Interviewer: What is the target, and where does the binder sit?

Designer: It is a rhodanese-related sulfurtransferase from Candidatus Nanohaloarchaeota, possibly one domain of it. The site consists mainly of two helical stretches and the loops that follow them.

Interviewer: The target sequence is: MDTITTEELQQLKDSGKPFRLVDVLSIDHFQEEHIQGAVNLPLSDIASEAMDRFDMNDEIIVYCKDKECSASPKAAAKLESIGFQNVKDYEEGLKGWKNAGKPTES

The starting design, a 91-residue minibinder, is: DNYVSPRFVRNLIKLLMRFAKVEDPEKTAKMLKEILEIAERLKRYTRSEEAKRLIEQIVFYGEKYLETRDEEILKIVKELSSKLVEVLKAQ

Computed backbone of the complex, before any changes:
Amino acid sequence: MDTITTEELQQLKDSGKPFRLVDVLSIDHFQEEHIQGAVNLPLSDIASEAMDRFDMNDEIIVYCKDKECSASPKAAAKLESIGFQNVKDYEEGLKGWKNAGKPTES
Amino acid sequence: DNYVSPRFVRNLIKLLMRFAKVEDPEKTAKMLKEILEIAERLKRYTRSEEAKRLIEQIVFYGEKYLETRDEEILKIVKELSSKLVEVLKAQ
Repeated sequence: MDTITTEELQQLKDSGKPFRLVDVLSIDHFQEEHIQGAVNLPLSDIASEAMDRFDMNDEIIVYCKDKECSASPKAAAKLESIGFQNVKDYEEGLKGWKNAGKPTES
Repeated sequence: DNYVSPRFVRNLIKLLMRFAKVEDPEKTAKMLKEILEIAERLKRYTRSEEAKRLIEQIVFYGEKYLETRDEEILKIVKELSSKLVEVLKAQ
């Protein structure tokens, strides 16, 4: 399973290339605060919703709260098992993004 | 409830086409397990009787392949999967 760093994620956002930034926590956590440009798909909903929400070949970056949060590596593994081809885990998550001074929204 | 979108169908077609080409036995089994779950969802919501029939056959023979690892059964599953792709593309 591939990972992506804060700087790589920033470079991807700056590039203008299409990708899906996916917050895998609950809608309540997402509505409180999420990385700018993220959409929400909770880990528990991936099996039932991902094939309607994303193309199998989309570049997909999943994240959750911080490096100790296991939801995003589990989400990445589930997406890969279903057949999504280009999945990365942003392990540093919302906390790492904020600690780097980068924008969030609600 | 609209549980199968056009995107869902396009994704399933892509998965079935990749399955037709896979040769590694462990990858074959992993892909097939996911295909069976996804196909059961499509069967619930498709209006195509031909697609339903093909899915029923894919599930039956697919489960037999996973149980026995009989390569002749895998050939049948792949043939049925190719027919399902044709039916889905025609919709």

How do they meet?

Designer: The target offers nonpolar Met51, Met56 and Ile82 beside acidic Asp52 and Asp55. The binder faces them with Ser5 in its opening loop, Arg7, Phe8, Asn11, Lys14 and Arg18 on helix 1, and Glu34, Ile38 and Arg41 on helix 2. All structures and binding changes here come from computation, not experiment. Each variant is built on and compared with the template, the best design so far.

Interviewer: What does V4K+N11L do?

Designer: Predicted binding is greatly reduced, and no reliable pose emerges. In the template, loop residue Val4 only grazes target Asp52, but Asn11 hydrogen-bonds to the target backbone at Met51, Phe54 and Met56. A leucine side chain cannot make those bonds, which is the likelier cause.

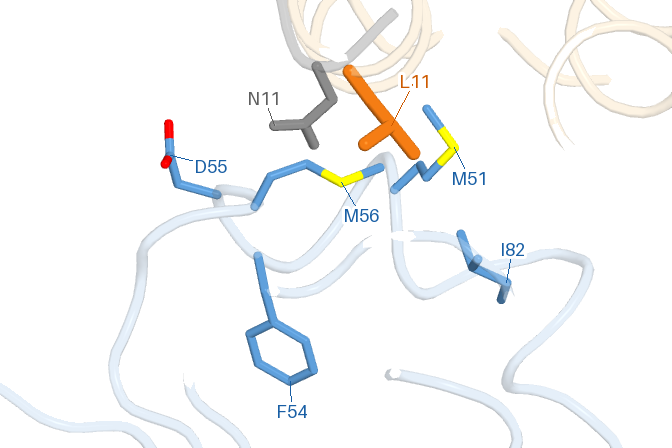
N11L is overlaid on the template pose near target Met51, Phe54 and Met56, with the old side chain gray, the new one orange and target residues blue. In every panel, a dashed line is a polar contact in that particular model; the description keeps to bonds found in a majority of the models.

Interviewer: And Y3F+L12I?

Designer: Predicted binding is sharply reduced. Binder position 3, in the loop, has no lasting target contact either way. On helix 1, Ile12 rests against target Met51, which Leu12 only brushed. These contacts do not explain the loss.

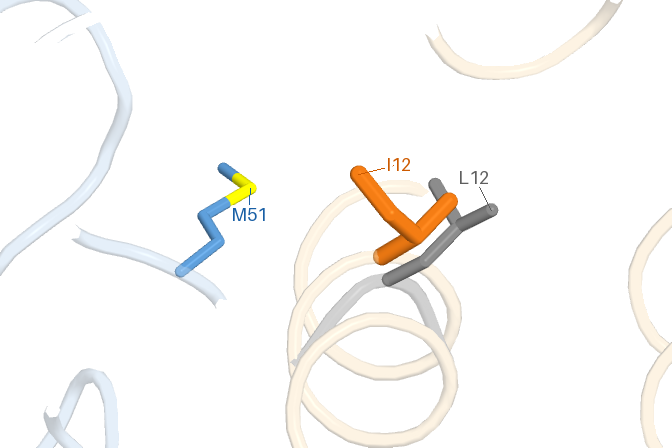
L12I is shown beside target Met51.

Interviewer: What about R18Y+E34Y+A39L?

Designer: Predicted binding is improved, and this becomes the template. Binder Glu34 lay against target Ser81 and Ile82; Tyr34 meets Ala47, Met51 and Ile82 and hydrogen-bonds to the Ala47 backbone. A ring plausibly suits that nonpolar patch better than a carboxylate, though the edit is not isolated. Binder Tyr18 loses arginine's bond to the target Gly83 backbone, and position 39 stays off the interface. Elsewhere, binder Arg10 gains a salt bridge to target Asp55, while Phe8 loses a backbone bond to target Met51.

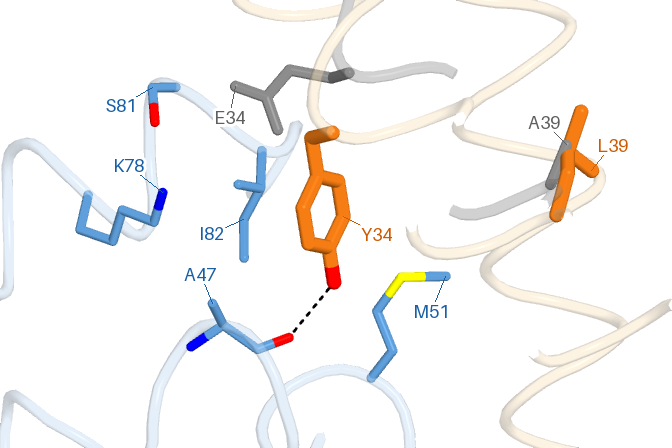
E34Y+A39L is shown with target Ala47, Met51 and Ile82.

Interviewer: How does N11I+Y18K fare?

Designer: It leaves predicted binding much reduced, with no dependable placement. Binder Tyr18 only skimmed target Gln85, so suspicion falls on Ile11, whose branched hydrocarbon cannot replace asparagine's bonds to the target backbone.

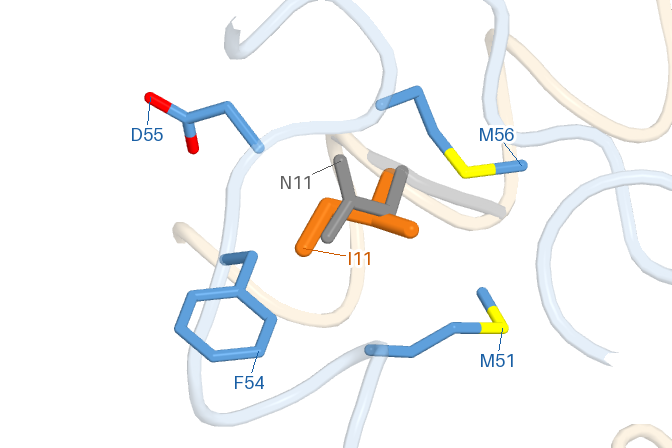
N11I is overlaid on the template pose near target Met51, Phe54 and Met56.

Interviewer: What happens with N11Y+L12W+M31H?

Designer: Predicted binding is greatly reduced, and the pose is uncertain. Binder Leu12 and, on helix 2, Met31 had only glancing contacts, with target Met51 and Ser81 respectively. Helix 1 trades the Asn11 amide and a leucine for two bulky rings, which may crowd the interface.

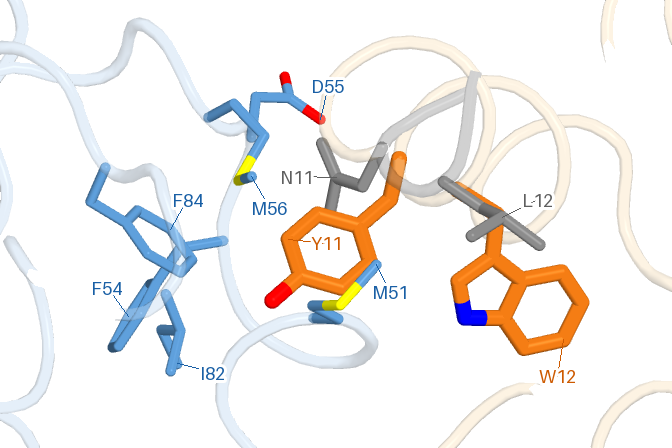
N11Y+L12W is overlaid on the template pose near target Met51, Met56 and Ile82.

Interviewer: And F8W+N11Q+I38E?

Designer: Predicted binding is heavily reduced, without a trustworthy pose. Binder Phe8 and Ile38 both leaned on target Met51; one grows and the other becomes charged. Glutamine keeps the amide at binder position 11, but its extra carbon may misplace it. Any of these could contribute.

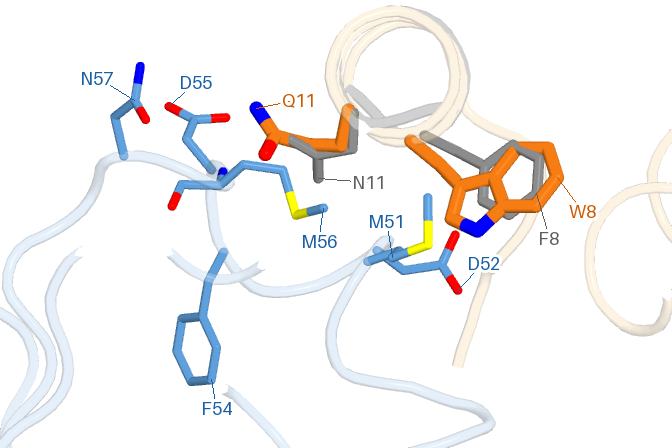
F8W+N11Q is overlaid on the template pose near target Met51, Asp52 and Met56.

Interviewer: What comes of F8M+N11K+R41Q?

Designer: Again predicted binding is greatly reduced, and the binder cannot be placed with confidence. It gives up the Phe8 ring on target Met51, the Asn11 amide, and the Arg41 charge that paired with target Asp52, so the causes cannot be separated.

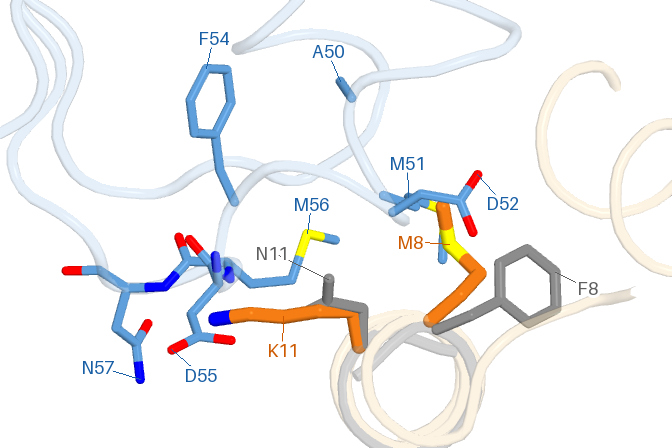
F8M+N11K is overlaid on the template pose near target Met51, Asp52 and Met56.

Interviewer: How about L12Y+L15M+R41Y?

Designer: Predicted binding is strongly reduced. Binder Tyr12 gains firmer contact with target Met51, while position 15, also on helix 1, shifts from that residue to target Ile82. However, binder Tyr41 loses the salt bridge to target Asp52, and binder Ile38 comes away from Met51. Those losses may outweigh the new packing.

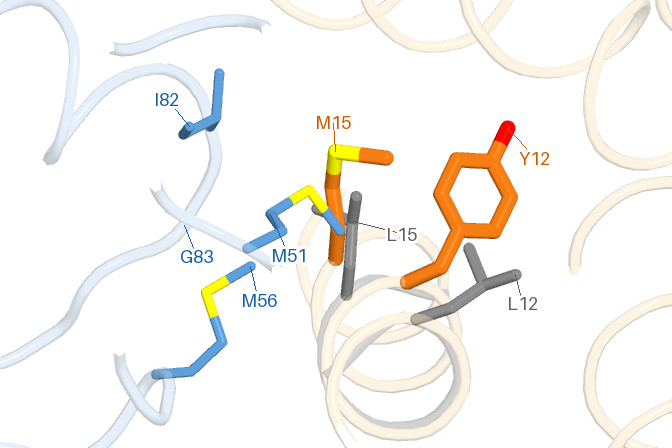
L12Y+L15M is shown with target Met51, Met56 and Ile82.

Interviewer: What does N11H+K14P+Y34F give?

Designer: Greatly reduced predicted binding, with no settled pose. Histidine may not reproduce the bonding geometry of binder Asn11. Proline replaces Lys14, which lay on target Met56, and could distort helix 1. Phenylalanine lacks the hydroxyl that Tyr34 could offer the target Ala47 backbone.

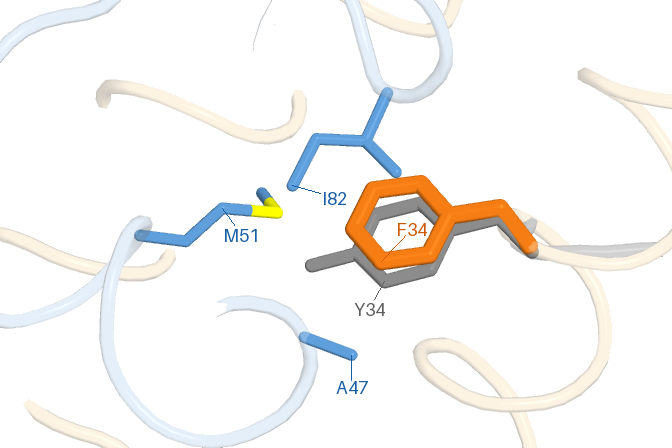
Y34F is overlaid on the template pose near target Ala47, Met51 and Ile82.

Interviewer: And L15M+A90S?

Designer: Predicted binding is improved, and both edits enter the template. Where binder Leu15 met only target Met51, the longer, flexible Met15 spans Met51, Met56 and Ile82. Binder Tyr34 shifts toward target Lys78 and Ser81, giving up Met51 and its bond to Ala47. Position 90, on helix 4, stays clear of the target, so L15M is the likelier contributor. That suggests its companions caused the loss in L12Y+L15M+R41Y.

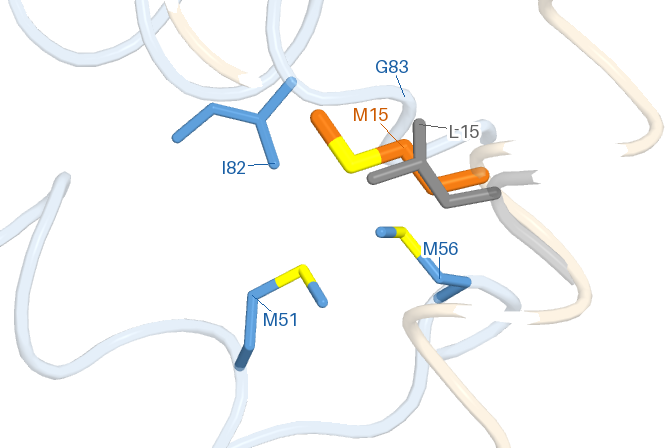
L15M is shown with target Met51, Met56 and Ile82.

Interviewer: What follows from L12T+K30R+Y34H?

Designer: Predicted binding is reduced. Binder His34 hydrogen-bonds to target Ser81 and keeps Ile82, but lacks tyrosine's reach to Ala47 and Lys78, so coverage may matter more than the added bond. Binder Thr12 still only grazes target Met51, and Arg30, on helix 2, loses a faint contact with target Ser81.

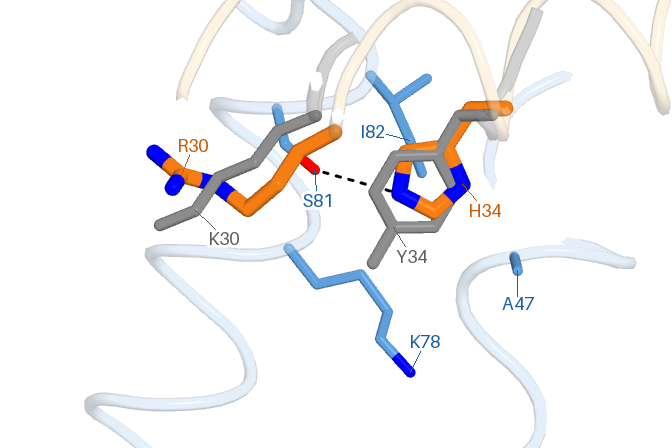
K30R+Y34H is shown with target Ala47, Lys78, Ser81 and Ile82.

Interviewer: How does F8I+L12M+E37L do?

Designer: Its predicted binding is much reduced. Binder Ile8 keeps target Met51 and adds Asp52, Met12 remains marginal, and Leu37, on helix 2, drops a light touch on target Ala47. Losing the broad Phe8 ring may matter, but the contacts do not account for so large a change.

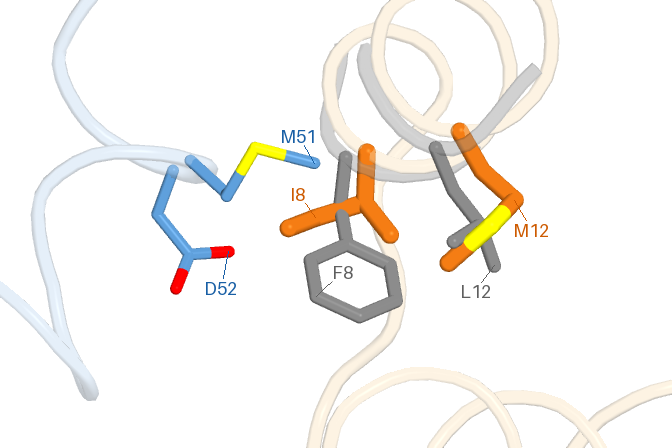
F8I+L12M is shown with target Met51 and Asp52.

Interviewer: What about Y34L+R41Y?

Designer: Predicted binding is sharply reduced. Binder Leu34 retains target Lys78 and Ser81 but loses Ala47 and Ile82. Binder Tyr41 merely rests on target Ser48, where arginine bonded to that backbone and paired with Asp52. Binder Met15 also leaves target Met56. New backbone bonds from binder Ser5 and Phe8 apparently do not compensate.

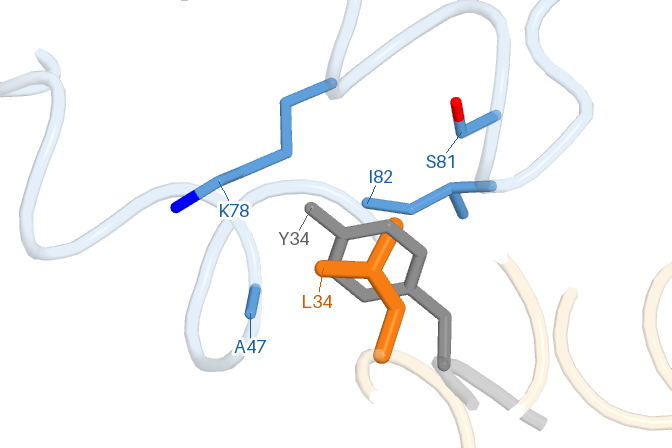
Y34L is shown with target Ala47, Lys78, Ser81 and Ile82.

Interviewer: And F8W+I38L?

Designer: Here predicted binding is reduced. Both new side chains still meet target Met51, and Trp8 adds target Asp52. Binder Tyr34 swings from target Lys78 and Ser81 toward Met51 and the Ala47 backbone, while binder Arg41 loses its bond to target Ser48. The altered shapes may unsettle their neighbours.

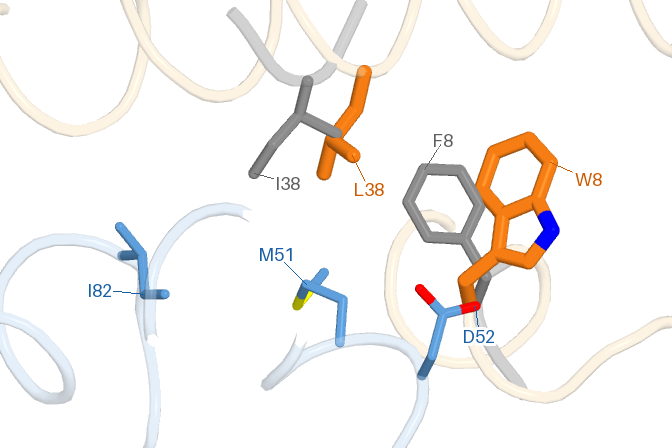
F8W+I38L is shown with target Met51, Asp52 and Ile82.

Interviewer: What happens with F8M+R41H?

Designer: Predicted binding is greatly reduced. Binder Met8 only brushes target Met51, where phenylalanine sat firmly. His41, shorter than arginine and mostly neutral, loses target Ser48 and Asp52, and binder Met15 slips off target Met56. Both weaker packing and the missing salt bridge probably count.

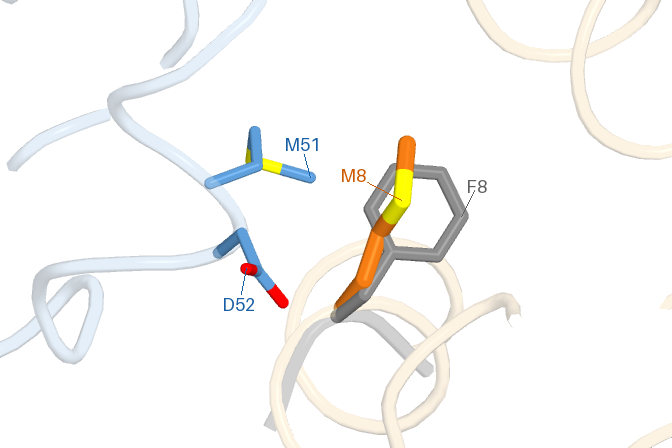
F8M is shown with target Met51 and Asp52.

Interviewer: How does R7M+M15H+R41Y fare?

Designer: Predicted binding is heavily reduced, and no convincing pose remains. Binder Arg7, despite lying near the like charge of target Arg20, bonded to the target backbone at Asp52 and Arg53 and paired with Asp55. Removing both arginines plausibly leaves the acidic patch unmatched, while polar His15 may suit the nonpolar patch less than methionine.

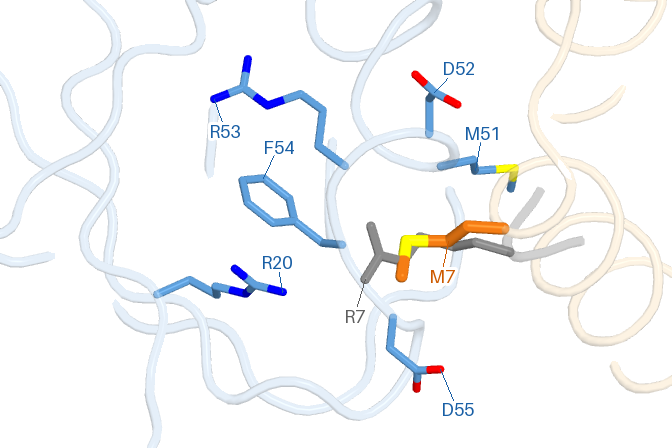
R7M is overlaid on the template pose near target Arg20, Asp52, Arg53 and Asp55.

Interviewer: What does K14L+I38A+E40R do?

Designer: Predicted binding is improved, making this the template. Binder Leu14 lies on target Met56 as lysine did, and may be a better nonpolar match. Ala38 gives up target Met51, and position 40, on helix 2, has no stable contact either way. Binder Tyr18 now hydrogen-bonds to target Asn57 and settles against Gln85. No single edit can take the credit.

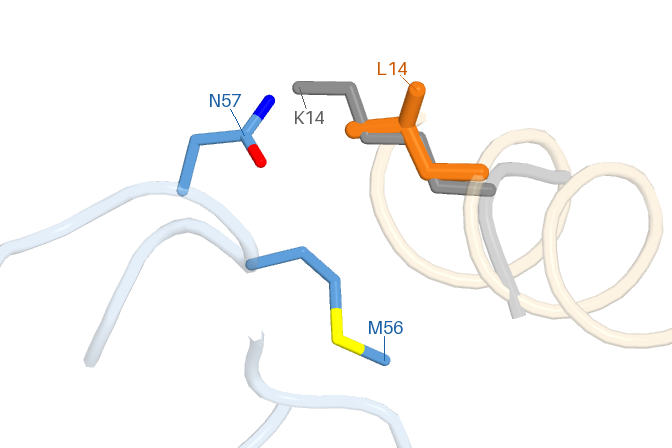
K14L is shown with target Met56 and Asn57.

Interviewer: Which design is best overall?

Designer: That one, carrying K14L+L15M+R18Y+E34Y+I38A+A39L+E40R+A90S. Its predicted binding is greatly improved over the start, and its interface is modelled with confidence.

Its sequence is: DNYVSPRFVRNLILMLMYFAKVEDPEKTAKMLKYILEALRRLKRYTRSEEAKRLIEQIVFYGEKYLETRDEEILKIVKELSSKLVEVLKSQ

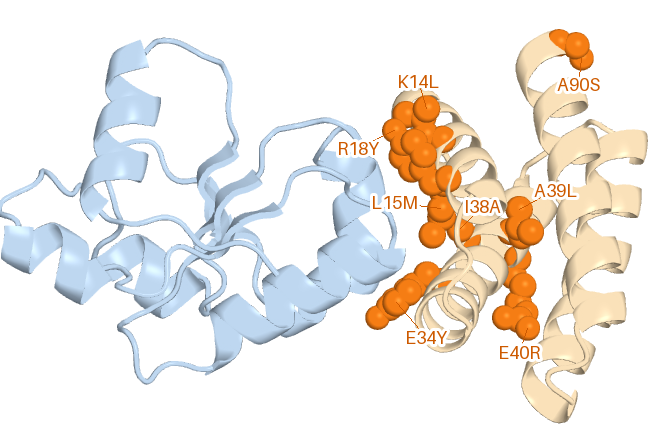
The final complex shows the target in pale blue and the binder in pale orange, with side chains that differ from the start as orange spheres.

Interviewer: So what does this target want from a binder?

Designer: The predictions favor a short amide, Asn11, bonding to the target backbone at Met51, Phe54 and Met56. Every variant replacing it loses a reliable pose, though each carries other edits too. They also favor long, positive side chains at binder positions 7 and 41, where arginines pair with target Asp55 and Asp52.

Around those polar anchors, they favor well-fitted packing: Phe8 on target Met51, Leu14 on target Met56, Met15 across both and target Ile82, and Tyr34 over target Ser81 and Ile82. Binder Tyr18 adds a hydrogen bond to target Asn57, and position 38 can be small.

They argue against replacing the binder's Asn11 or either anchoring arginine, reshaping Phe8 or shrinking Tyr34. Binder Leu12 also deserves caution despite its slight contact, since every variant that changes it has reduced predicted binding.